Q: How can a nanobody grip a mostly helical surface where leucines and prolines lie among charged and polar groups? It has to cover the greasy patches without leaving those groups buried and unpaired. The target is an archaeal HTH dtxR-type domain-containing protein.

Target sequence: MRKAKDYLLTIYTLQRKYKVARVRDVANYLGLTKAAVTITVKGLVRRGLVKHERYSYIELTPQGESLAVPLYTSAQRLAAIFRELGMSSAIARSTAEYIVVSAPGNVLSQFLTALEAFKKGG

Starting nanobody: EVQLVESGGGLVQTGGSLRLSCTASGSITDLLFVGWYRQVPGTQYELVAGILGPDTTDYEDSVKGRFTISRDNAKNTLYLQMNSLKPEDTGMYYCAGADLEAVTGSWGQGTQVTVSS

Here is the predicted structure of the unmutated complex.
């Protein structure tokens, strides 16, 4: 569950930044070996969330994208709030990503809503 | 699992309006995220508007102020009101939803929106 969300978020993030997501890039981003990434990506292929052929980049399917986009947008919003609170960009990003992939979805939604309301009211 | 069916697309002139509807076969509240994506063939899908949880909305910059996403939980329906349409809004519009707990996604078949000069 959390591992799948972490990978989907990372693949989408890499695609936005570099247009493509390769096994090597995912491994570097997550601090994992290419072998570990390949095993997890095969699982995501079986679940219909990504497509990946050998020696090629990883592509999100429509189903995979529908999961990755809300994770990405939530992480971007949360990281921006953390930077406004004084966190460095690197720590803001990694902390935001951790929360987004770890929190139950309705908890995440309410957390973001509360933080946005606090920022406006404060 | 949850089936999503879009409707309301069509041909409209610049400056016109359309309202897209998306009906879910299961409870739409089981989808923690629901949204509208669009695609011009040969390009990446683009999130146009989304609702995360009960009321957190997000819009692509180019549609802010012109498009409004809403949801009617009693009718199991998601809407996209599109006003002040431009030719660049032309594309296939897809209703999509995500259950982030189960890590499952749903994606409709799409409805064509064509905005003529």
């Amino acid at each position: 569950m959390r591992k799948a969300k972490d990978y989907l978020l990372t693949i989408y993030t890499l695609q936005r930044k570099y247009k493509v997501a390769r096994v090597r890039d995912v491994a570097n981003y997550l601090g994992l070996t290419k072998a570990a990434v390949t095993i997890t990506v095969k699982g995501l292929v079986r679940r219909g969330l990504v497509k990946h052929e050998r020696y090629s980049y990883i592509e999100l399917t429509p189903q995979g994208e529908s999961l990755a986009v809300p994770l990405y947008t939530s992480a971007q919003r949360l990281a921006a709030i953390f930077r406004e609170l004084g966190m460095s960009s690197a720590i803001a990003r990694s902390t935001a990503e951790y929360i987004v992939v770890s929190a139950p979805g309705n908890v995440l939604s309410q957390f973001l809503t509360a933080l946005e309301a606090f920022k406006k009211g404060g | 699992e949850v089936q999503l069916v879009e409707s309301g697309g069509g041909l409209v002139q610049t400056g016109g309006s359309l309202r897209l509807s998306c009906t879910a076969s299961g409870s739409i509240t089981d989808l923690l995220f629901v949204g509208w994506y669009r695609q011009v063939p040969g390009t990446q899908y683009e999130l146009v508007a989304g609702i995360l949880g009960p009321d957190t909305t997000d819009y692509e910059d180019s549609v802010k102020g012109r498009f409004t996403i809403s949801r009617d939980n009693a009718k199991n329906t998601l809407y996209l009101q599109m006003n002040s349409l431009k030719p660049e809004d032309t594309g296939m519009y897809y209703c999509a939803g995500a259950d982030l707990e189960a890590v499952t996604g749903s994606w409709g078949q799409g409805t064509q929106v064509t905005v003529s000069s």

A: No binding has been measured, so every structure and outcome here is a computed prediction. Numbering is sequential along each chain. Initially, the binder's CDR3 loop lies against target Met1, Lys5, Leu67 and Pro104, while CDR1 meets target Pro70 and Gly105. CDR2 reaches target Thr113, and the framework covers target Pro62, Ser66 and Val69. Each mutant is compared with the parent sequence, meaning the best design so far, and all mutations are in the binder.

Q: Does p.Asp99Ser + p.Gly105Lys make this binder stickier?

A: No, it is predicted to be far less sticky. Binder Asp99 and Gly105 only graze the target helix carrying Leu67. Lysine may be too bulky to replace that glycine, but the mutant has no reliable placement to confirm this.

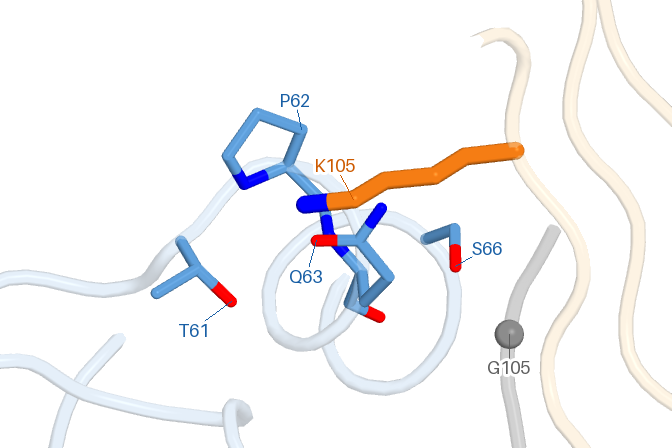
Mutation p.Gly105Lys is overlaid on the parent's pose near target Gln63 and Ser66, with the old side chain gray, the new one orange and target residues blue. Each close-up shows one of several predicted models, with close polar atoms joined by dashes; the discussion ignores those that don't recur across predictions.

Q: I need a binder at least as good as the parent sequence. Does p.Ala98Ser + p.Ala102Arg + p.Gly105His clear that bar?

A: No, its predicted binding falls far short. Binder Ala98 rests on target Leu67, and binder Ala102 skims target Arg47. The new contacts are uncertain, though a hydroxyl beside leucine or a ring replacing glycine could be costly.

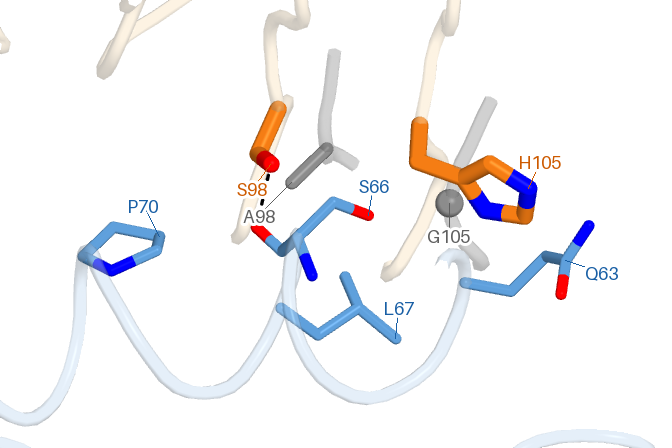
Mutations p.Ala98Ser + p.Gly105His appear with target Gln63, Ser66, Leu67 and Pro70.

Q: Is p.Gly97Leu + p.Thr104Val good or bad news for binding?

A: Bad news: modelled binding suffers greatly. Binder Gly97 and Thr104 lightly touch target Ser66 and Leu67, respectively. The mutant finds no convincing fit, perhaps because leucine needs more room than glycine leaves.

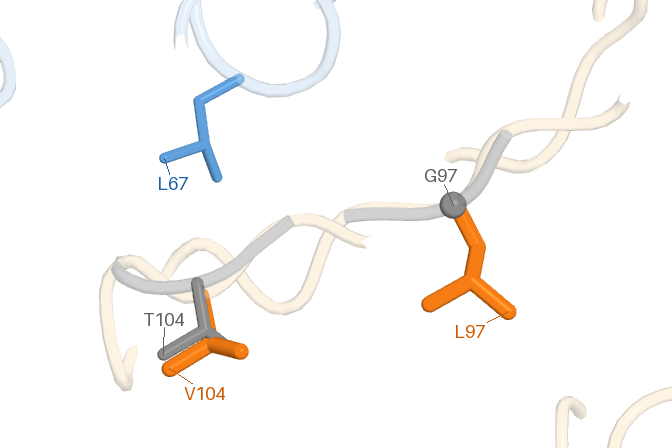
Mutations p.Gly97Leu + p.Thr104Val appear with target Leu67.

Q: Does p.Phe33Ser + p.Thr56Tyr + p.Gly105Tyr improve on the parent sequence?

A: No, predicted binding declines. The mutations remove the binder's Phe33 ring from target Pro70 and replace its Thr56, which hydrogen-bonds to target Thr113. Where the two tyrosines would settle is unclear.

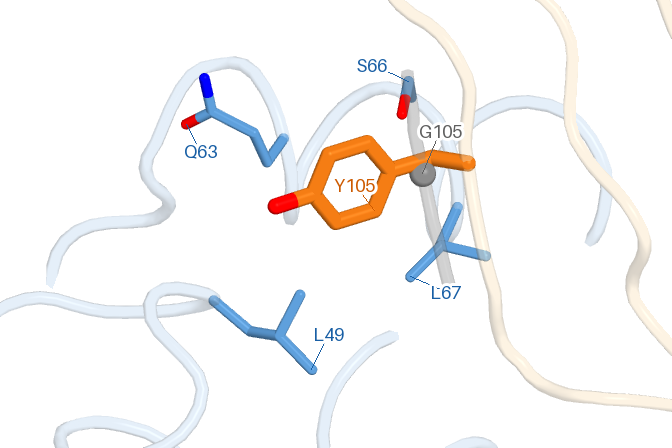
Mutation p.Gly105Tyr is shown with target Gln63, Ser66 and Leu67.

Q: Is p.Thr56Ile + p.Thr57Ile expected to keep, gain or lose binding?

A: It is likely to gain, and becomes the parent sequence. In CDR2, position 56 trades its hydrogen bond to target Thr113 for packing against target Leu112, a natural partner for isoleucine. Binder position 57 still just brushes target Arg77, while binder Gly97 gains a backbone hydrogen bond to target Ser66. The hydrophobic contact plausibly helps, though neither mutation is tested alone.

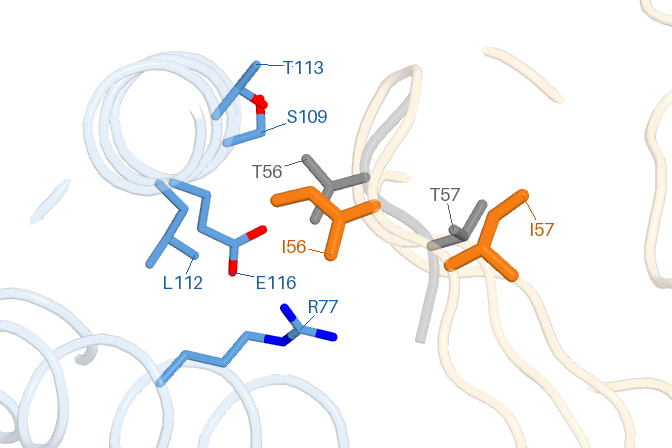
Mutations p.Thr56Ile + p.Thr57Ile appear with target Arg77, Leu112 and Thr113.

Q: I'm deciding whether to order p.Phe33His + p.Glu101Asp. Does it bind better or worse?

A: Far better, by prediction, so both mutations carry forward. Binder His33 keeps a ring against target Pro70. Binder Glu101 has only glancing contacts in the parent sequence, whereas the shorter Asp101 meets target Pro104 and hydrogen-bonds to the target's Gly105 backbone. Its length may suit that spot better. Binder Ile57 also gains a backbone hydrogen bond to target Arg77.

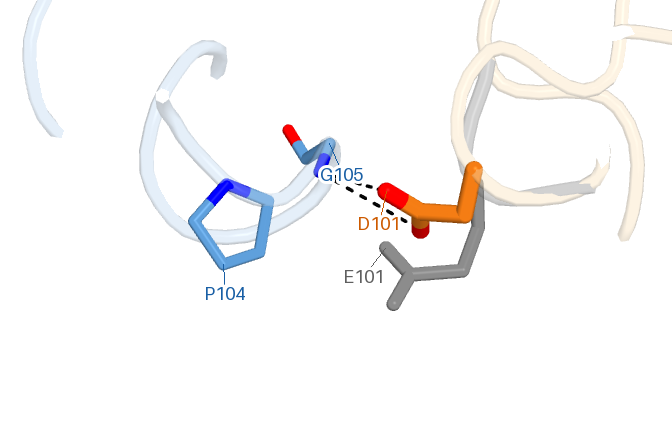
Mutation p.Glu101Asp is shown with target Pro104 and Gly105.

Q: Does p.Leu52Lys + p.Gly97Ser + p.Asp101Asn make it stickier?

A: No, far less sticky in the prediction, with no dependable pose. Binder Leu52 lies near target Pro70 and Leu112, probably poor company for a charged lysine. Asparagine also removes the charge from the binder's contact with target Gly105.

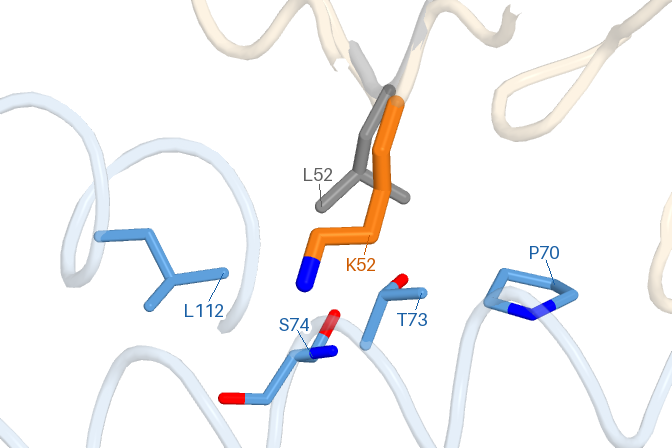
Mutation p.Leu52Lys is overlaid on the parent's pose near target Pro70, Ser74 and Leu112.

Q: Does p.His33Phe + p.Val103Leu at least match the parent sequence?

A: No, computed binding falls well short. Either ring at binder position 33 rests on target Pro70. Binder Leu103 reaches target Met1 but lacks valine's backbone hydrogen bond to target Arg47. Losing that bond, the histidine, or both could matter.

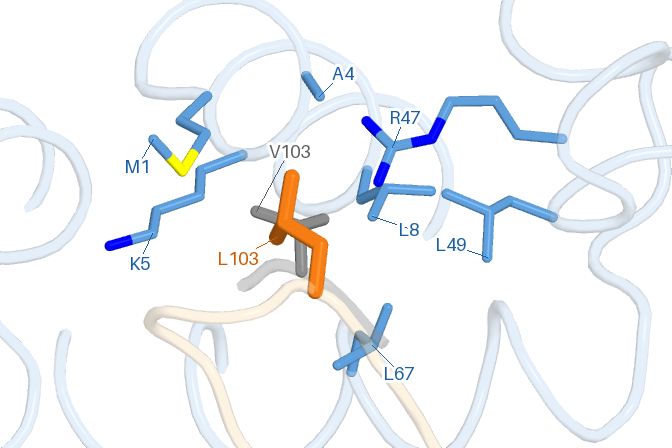
Mutation p.Val103Leu appears among target Met1, Lys5, Arg47 and Leu67.

Q: What's the news for binding with p.Asp101Ile + p.Ala102Asp + p.Val103Thr?

A: Predicted binding suffers badly, and the mutant cannot be placed with confidence. Isoleucine cannot reproduce aspartate's hydrogen bond to target Gly105. Threonine, although shaped like valine, may bring an unwelcome hydroxyl toward target Leu67.

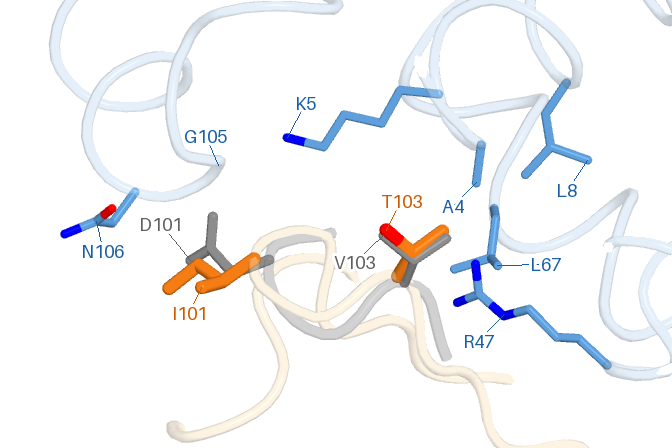
Mutations p.Asp101Ile + p.Val103Thr appear with target Lys5, Arg47, Leu67 and Gly105.

Q: Is binding improved in p.Leu52Phe + p.Ala102Leu + p.Thr104Val?

A: No, it is predicted to decline sharply. All three original binder residues touch the target only lightly, and the mutant's arrangement is unresolved, so the contacts do not explain this loss.

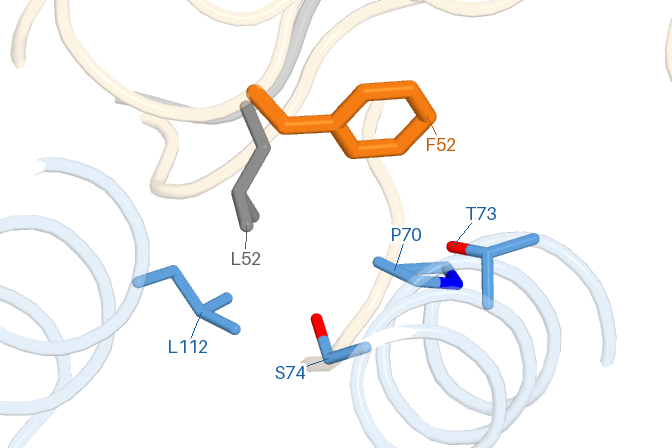
Mutation p.Leu52Phe is overlaid on the parent's pose near target Pro70, Ser74 and Leu112.

Q: Should I expect p.Asp58Thr + p.Val103Leu + p.Gly105Ala to keep, gain or lose binding?

A: Expect a gain; this becomes the parent sequence. Binder position 58 exchanges a salt bridge with target Arg77 for packing on target Thr73. Binder Ala105 sets its methyl against target Gln63, and binder Leu103 again adds target Met1 while losing its backbone bond. New hydrogen bonds join binder Asp55 to target Thr113 and binder Trp107 to the target's Pro62 backbone. Since p.Val103Leu also occurs in a losing mutant, the accompanying mutations evidently matter.

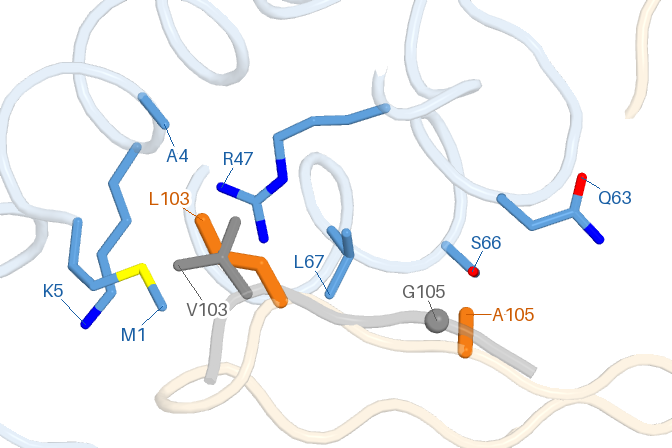
Mutations p.Val103Leu + p.Gly105Ala appear with target Met1, Lys5, Gln63 and Leu67.

Q: Does p.Ile56Thr + p.Leu100Thr clear the bar that sets?

A: No, modelled binding falls short. Binder Thr56 keeps target Arg77 but loses target Leu112 and Thr113, and binder Asp55 loses its hydrogen bond. Binder Thr100 still meets target Leu67, Pro70 and Leu71, but a smaller, polar side chain probably covers that greasy patch less well.

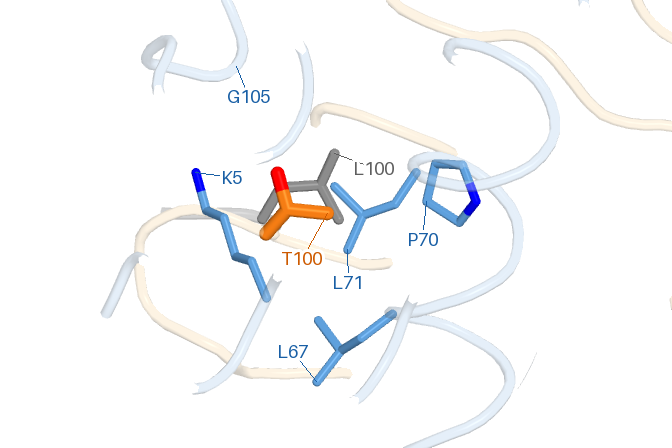
Mutation p.Leu100Thr is shown with target Leu67, Pro70 and Leu71.

Q: Is p.Leu100His + p.Ala102Pro good or bad news?

A: Bad news: predicted binding drops steeply, leaving no trustworthy pose. Histidine brings polarity to the same hydrophobic patch. Binder Ala102 makes a backbone hydrogen bond to target Arg47 in the parent sequence, and proline could distort that stretch of CDR3.

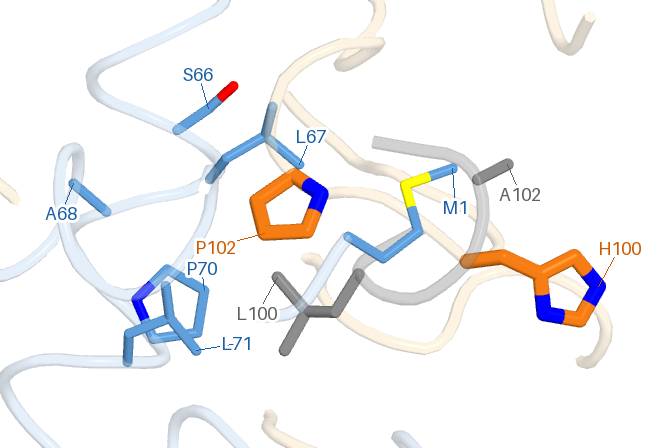
Mutations p.Leu100His + p.Ala102Pro are overlaid on the parent's pose near target Met1, Leu67, Pro70 and Leu71.

Q: Compared with the parent sequence, does p.Leu52Phe + p.Asp101Gly improve binding?

A: No, computed binding declines. Binder Phe52 packs more fully than leucine, against target Pro70, Leu108, Ser109 and Leu112. However, binder Gly101 gives up aspartate's salt bridge to target Lys5 and its contacts with target Pro104 and Gly105. That loss may outweigh any benefit from the ring.

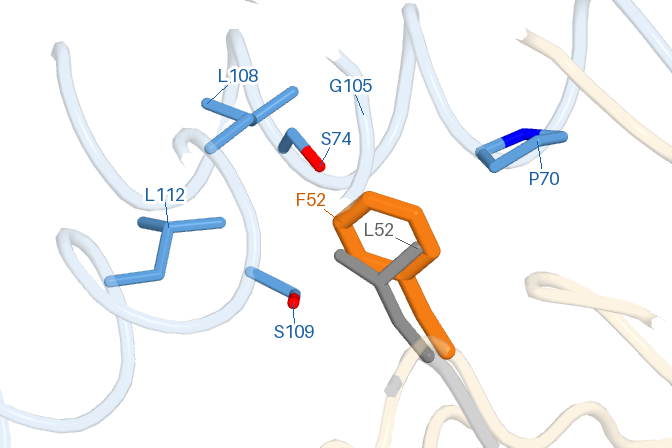
Mutation p.Leu52Phe appears among target Pro70, Leu108, Ser109 and Leu112.

Q: Is p.Asp55Gly + p.Thr58Val + p.Leu100Val likely to keep, gain or lose binding?

A: It is expected to lose a great deal. Binder Gly55 forfeits the hydrogen bond to target Thr113. Both valines keep their predecessors' partners, though the shorter binder Val100 may fit less snugly. Binder Leu103 also exchanges target Lys5 for target Ala4.

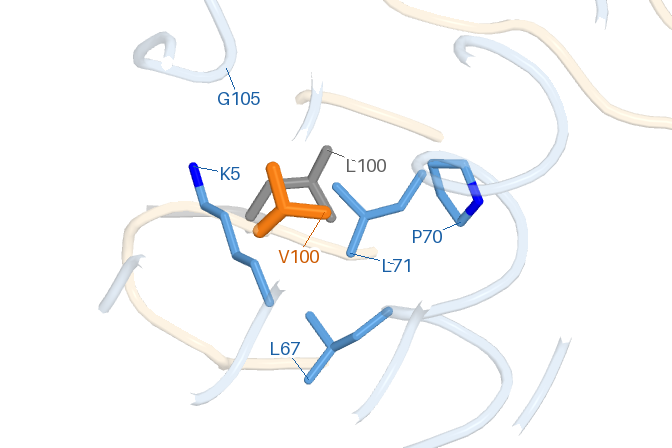
Mutation p.Leu100Val is shown with target Leu67, Pro70 and Leu71.

Q: If I order p.Leu52Lys + p.Ile56Leu, should it bind better or worse?

A: Much worse, the prediction says. Binder Lys52 lies against target Leu108, possibly paying to bury its charge. Binder Leu56 keeps target Arg77 and Leu112 but loses target Thr113, as does binder Asp55, so isoleucine's branching may matter too.

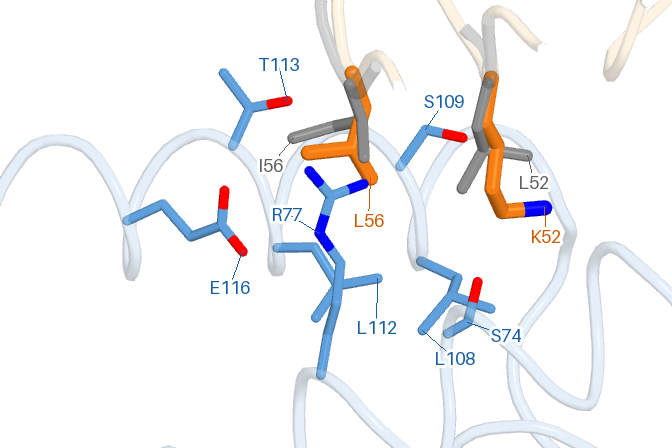
Mutations p.Leu52Lys + p.Ile56Leu appear with target Arg77, Leu108, Leu112 and Thr113.

Q: Does p.Asp30Ser + p.Leu32His + p.Ala102Arg make the binder stickier?

A: Yes, it is predicted to be stickier and becomes the parent sequence. Binder position 30 has no lasting contact either way, and binder His32 sits on target Gly105 as leucine does. Binder Arg102 loses alanine's backbone bond to target Arg47, while binder Asp55 gains packing on target Thr113. These contacts leave the improvement largely unexplained.

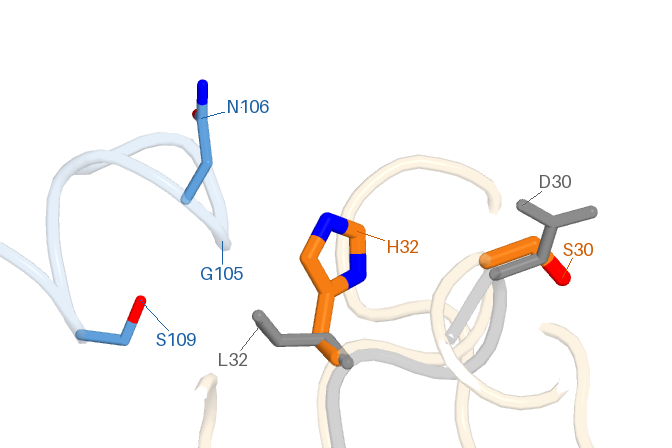
Mutations p.Asp30Ser + p.Leu32His appear with target Gly105, Asn106 and Ser109.

Q: Is p.Leu52Tyr + p.Asp99Met at least as good as the parent sequence?

A: No, predicted binding falls short. Binder Tyr52 keeps leucine's contact with target Ser109, adds target Leu108 and Leu112, and hydrogen-bonds to the target's Gly105 backbone. Binder position 99 stays peripheral. Meanwhile, binder Leu100 loses a backbone bond to target Lys5, and binder Asp55 loses its packing, so fitting the ring may cost contacts elsewhere.

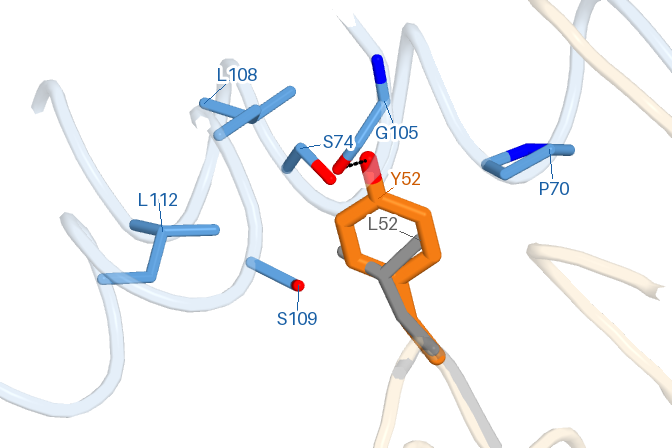
Mutation p.Leu52Tyr appears among target Gly105, Leu108, Ser109 and Leu112.

Q: What news does p.His33Trp + p.Asp101Glu + p.Leu103Ala bring for binding?

A: Modelled binding suffers heavily. Binder Trp33 adds target Val69, and binder Glu101 retains aspartate's contacts. Binder Ala103 regains the backbone bond to target Arg47 but surrenders packing on target Met1, Lys5, Arg47 and Leu67. Binder Leu100 also leaves target Leu67. Lost packing is a plausible cause, though it is not isolated.

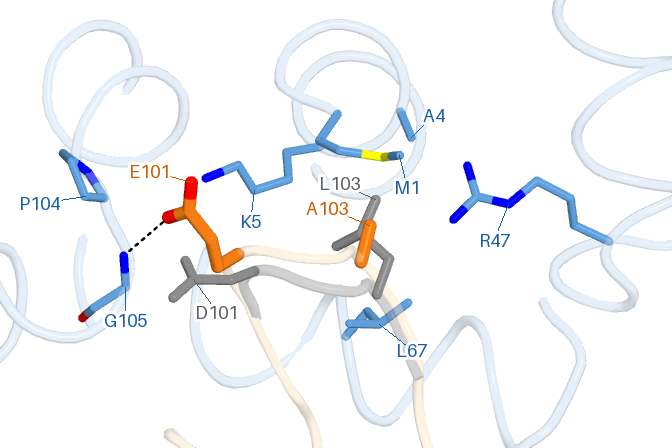
Mutations p.Asp101Glu + p.Leu103Ala appear with target Lys5, Arg47, Leu67 and Pro104.

Q: Which design is best overall?

A: The one carrying p.Asp30Ser + p.Leu32His + p.Phe33His + p.Thr56Ile + p.Thr57Ile + p.Asp58Thr + p.Glu101Asp + p.Ala102Arg + p.Val103Leu + p.Gly105Ala. It is predicted to bind far better than the start, with a confidently modelled interface.

Final sequence: EVQLVESGGGLVQTGGSLRLSCTASGSITSLHHVGWYRQVPGTQYELVAGILGPDIITYEDSVKGRFTISRDNAKNTLYLQMNSLKPEDTGMYYCAGADLDRLTASWGQGTQVTVSS

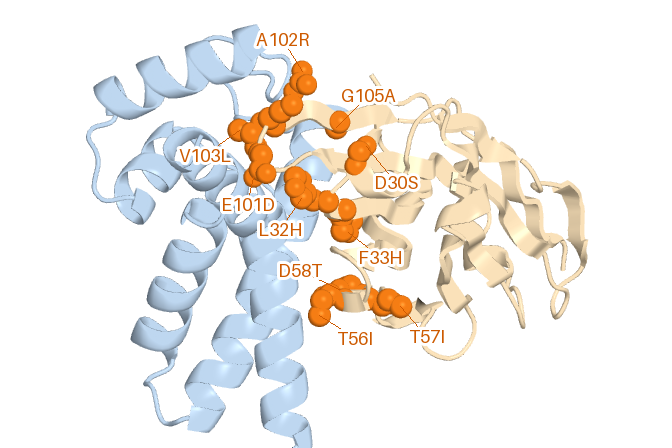
The final complex shows the target in pale blue and the binder in pale orange, with side chains that differ from the start as orange spheres.

Q: What does this target want from a binder?

A: Because mutations come in groups, individual preferences are inferences. In CDR3, the predictions favor Leu100 and Leu103 around target Leu67, Asp101 at target Pro104 and Gly105, and a small Ala105 against target Gln63. In CDR2, they favor hydrophobic Ile56 on target Leu112, Asp55 bonding to target Thr113, and Thr58 on target Thr73. In CDR1, His32 and His33 cover target Gly105 and Pro70, respectively. The binder's unchanged framework residues Tyr37, Tyr45, Leu47 and Trp107 hold the target helix from Pro62 to Val69.

The predictions disfavor mutants with bulky residues at binder positions 97 or 105, smaller or polar ones at 100 or 103, or no carboxylate at 101. Lysine and aromatic rings at binder position 52 appear only in losing mutants, even when they add contacts, so weigh each new contact against those lost elsewhere.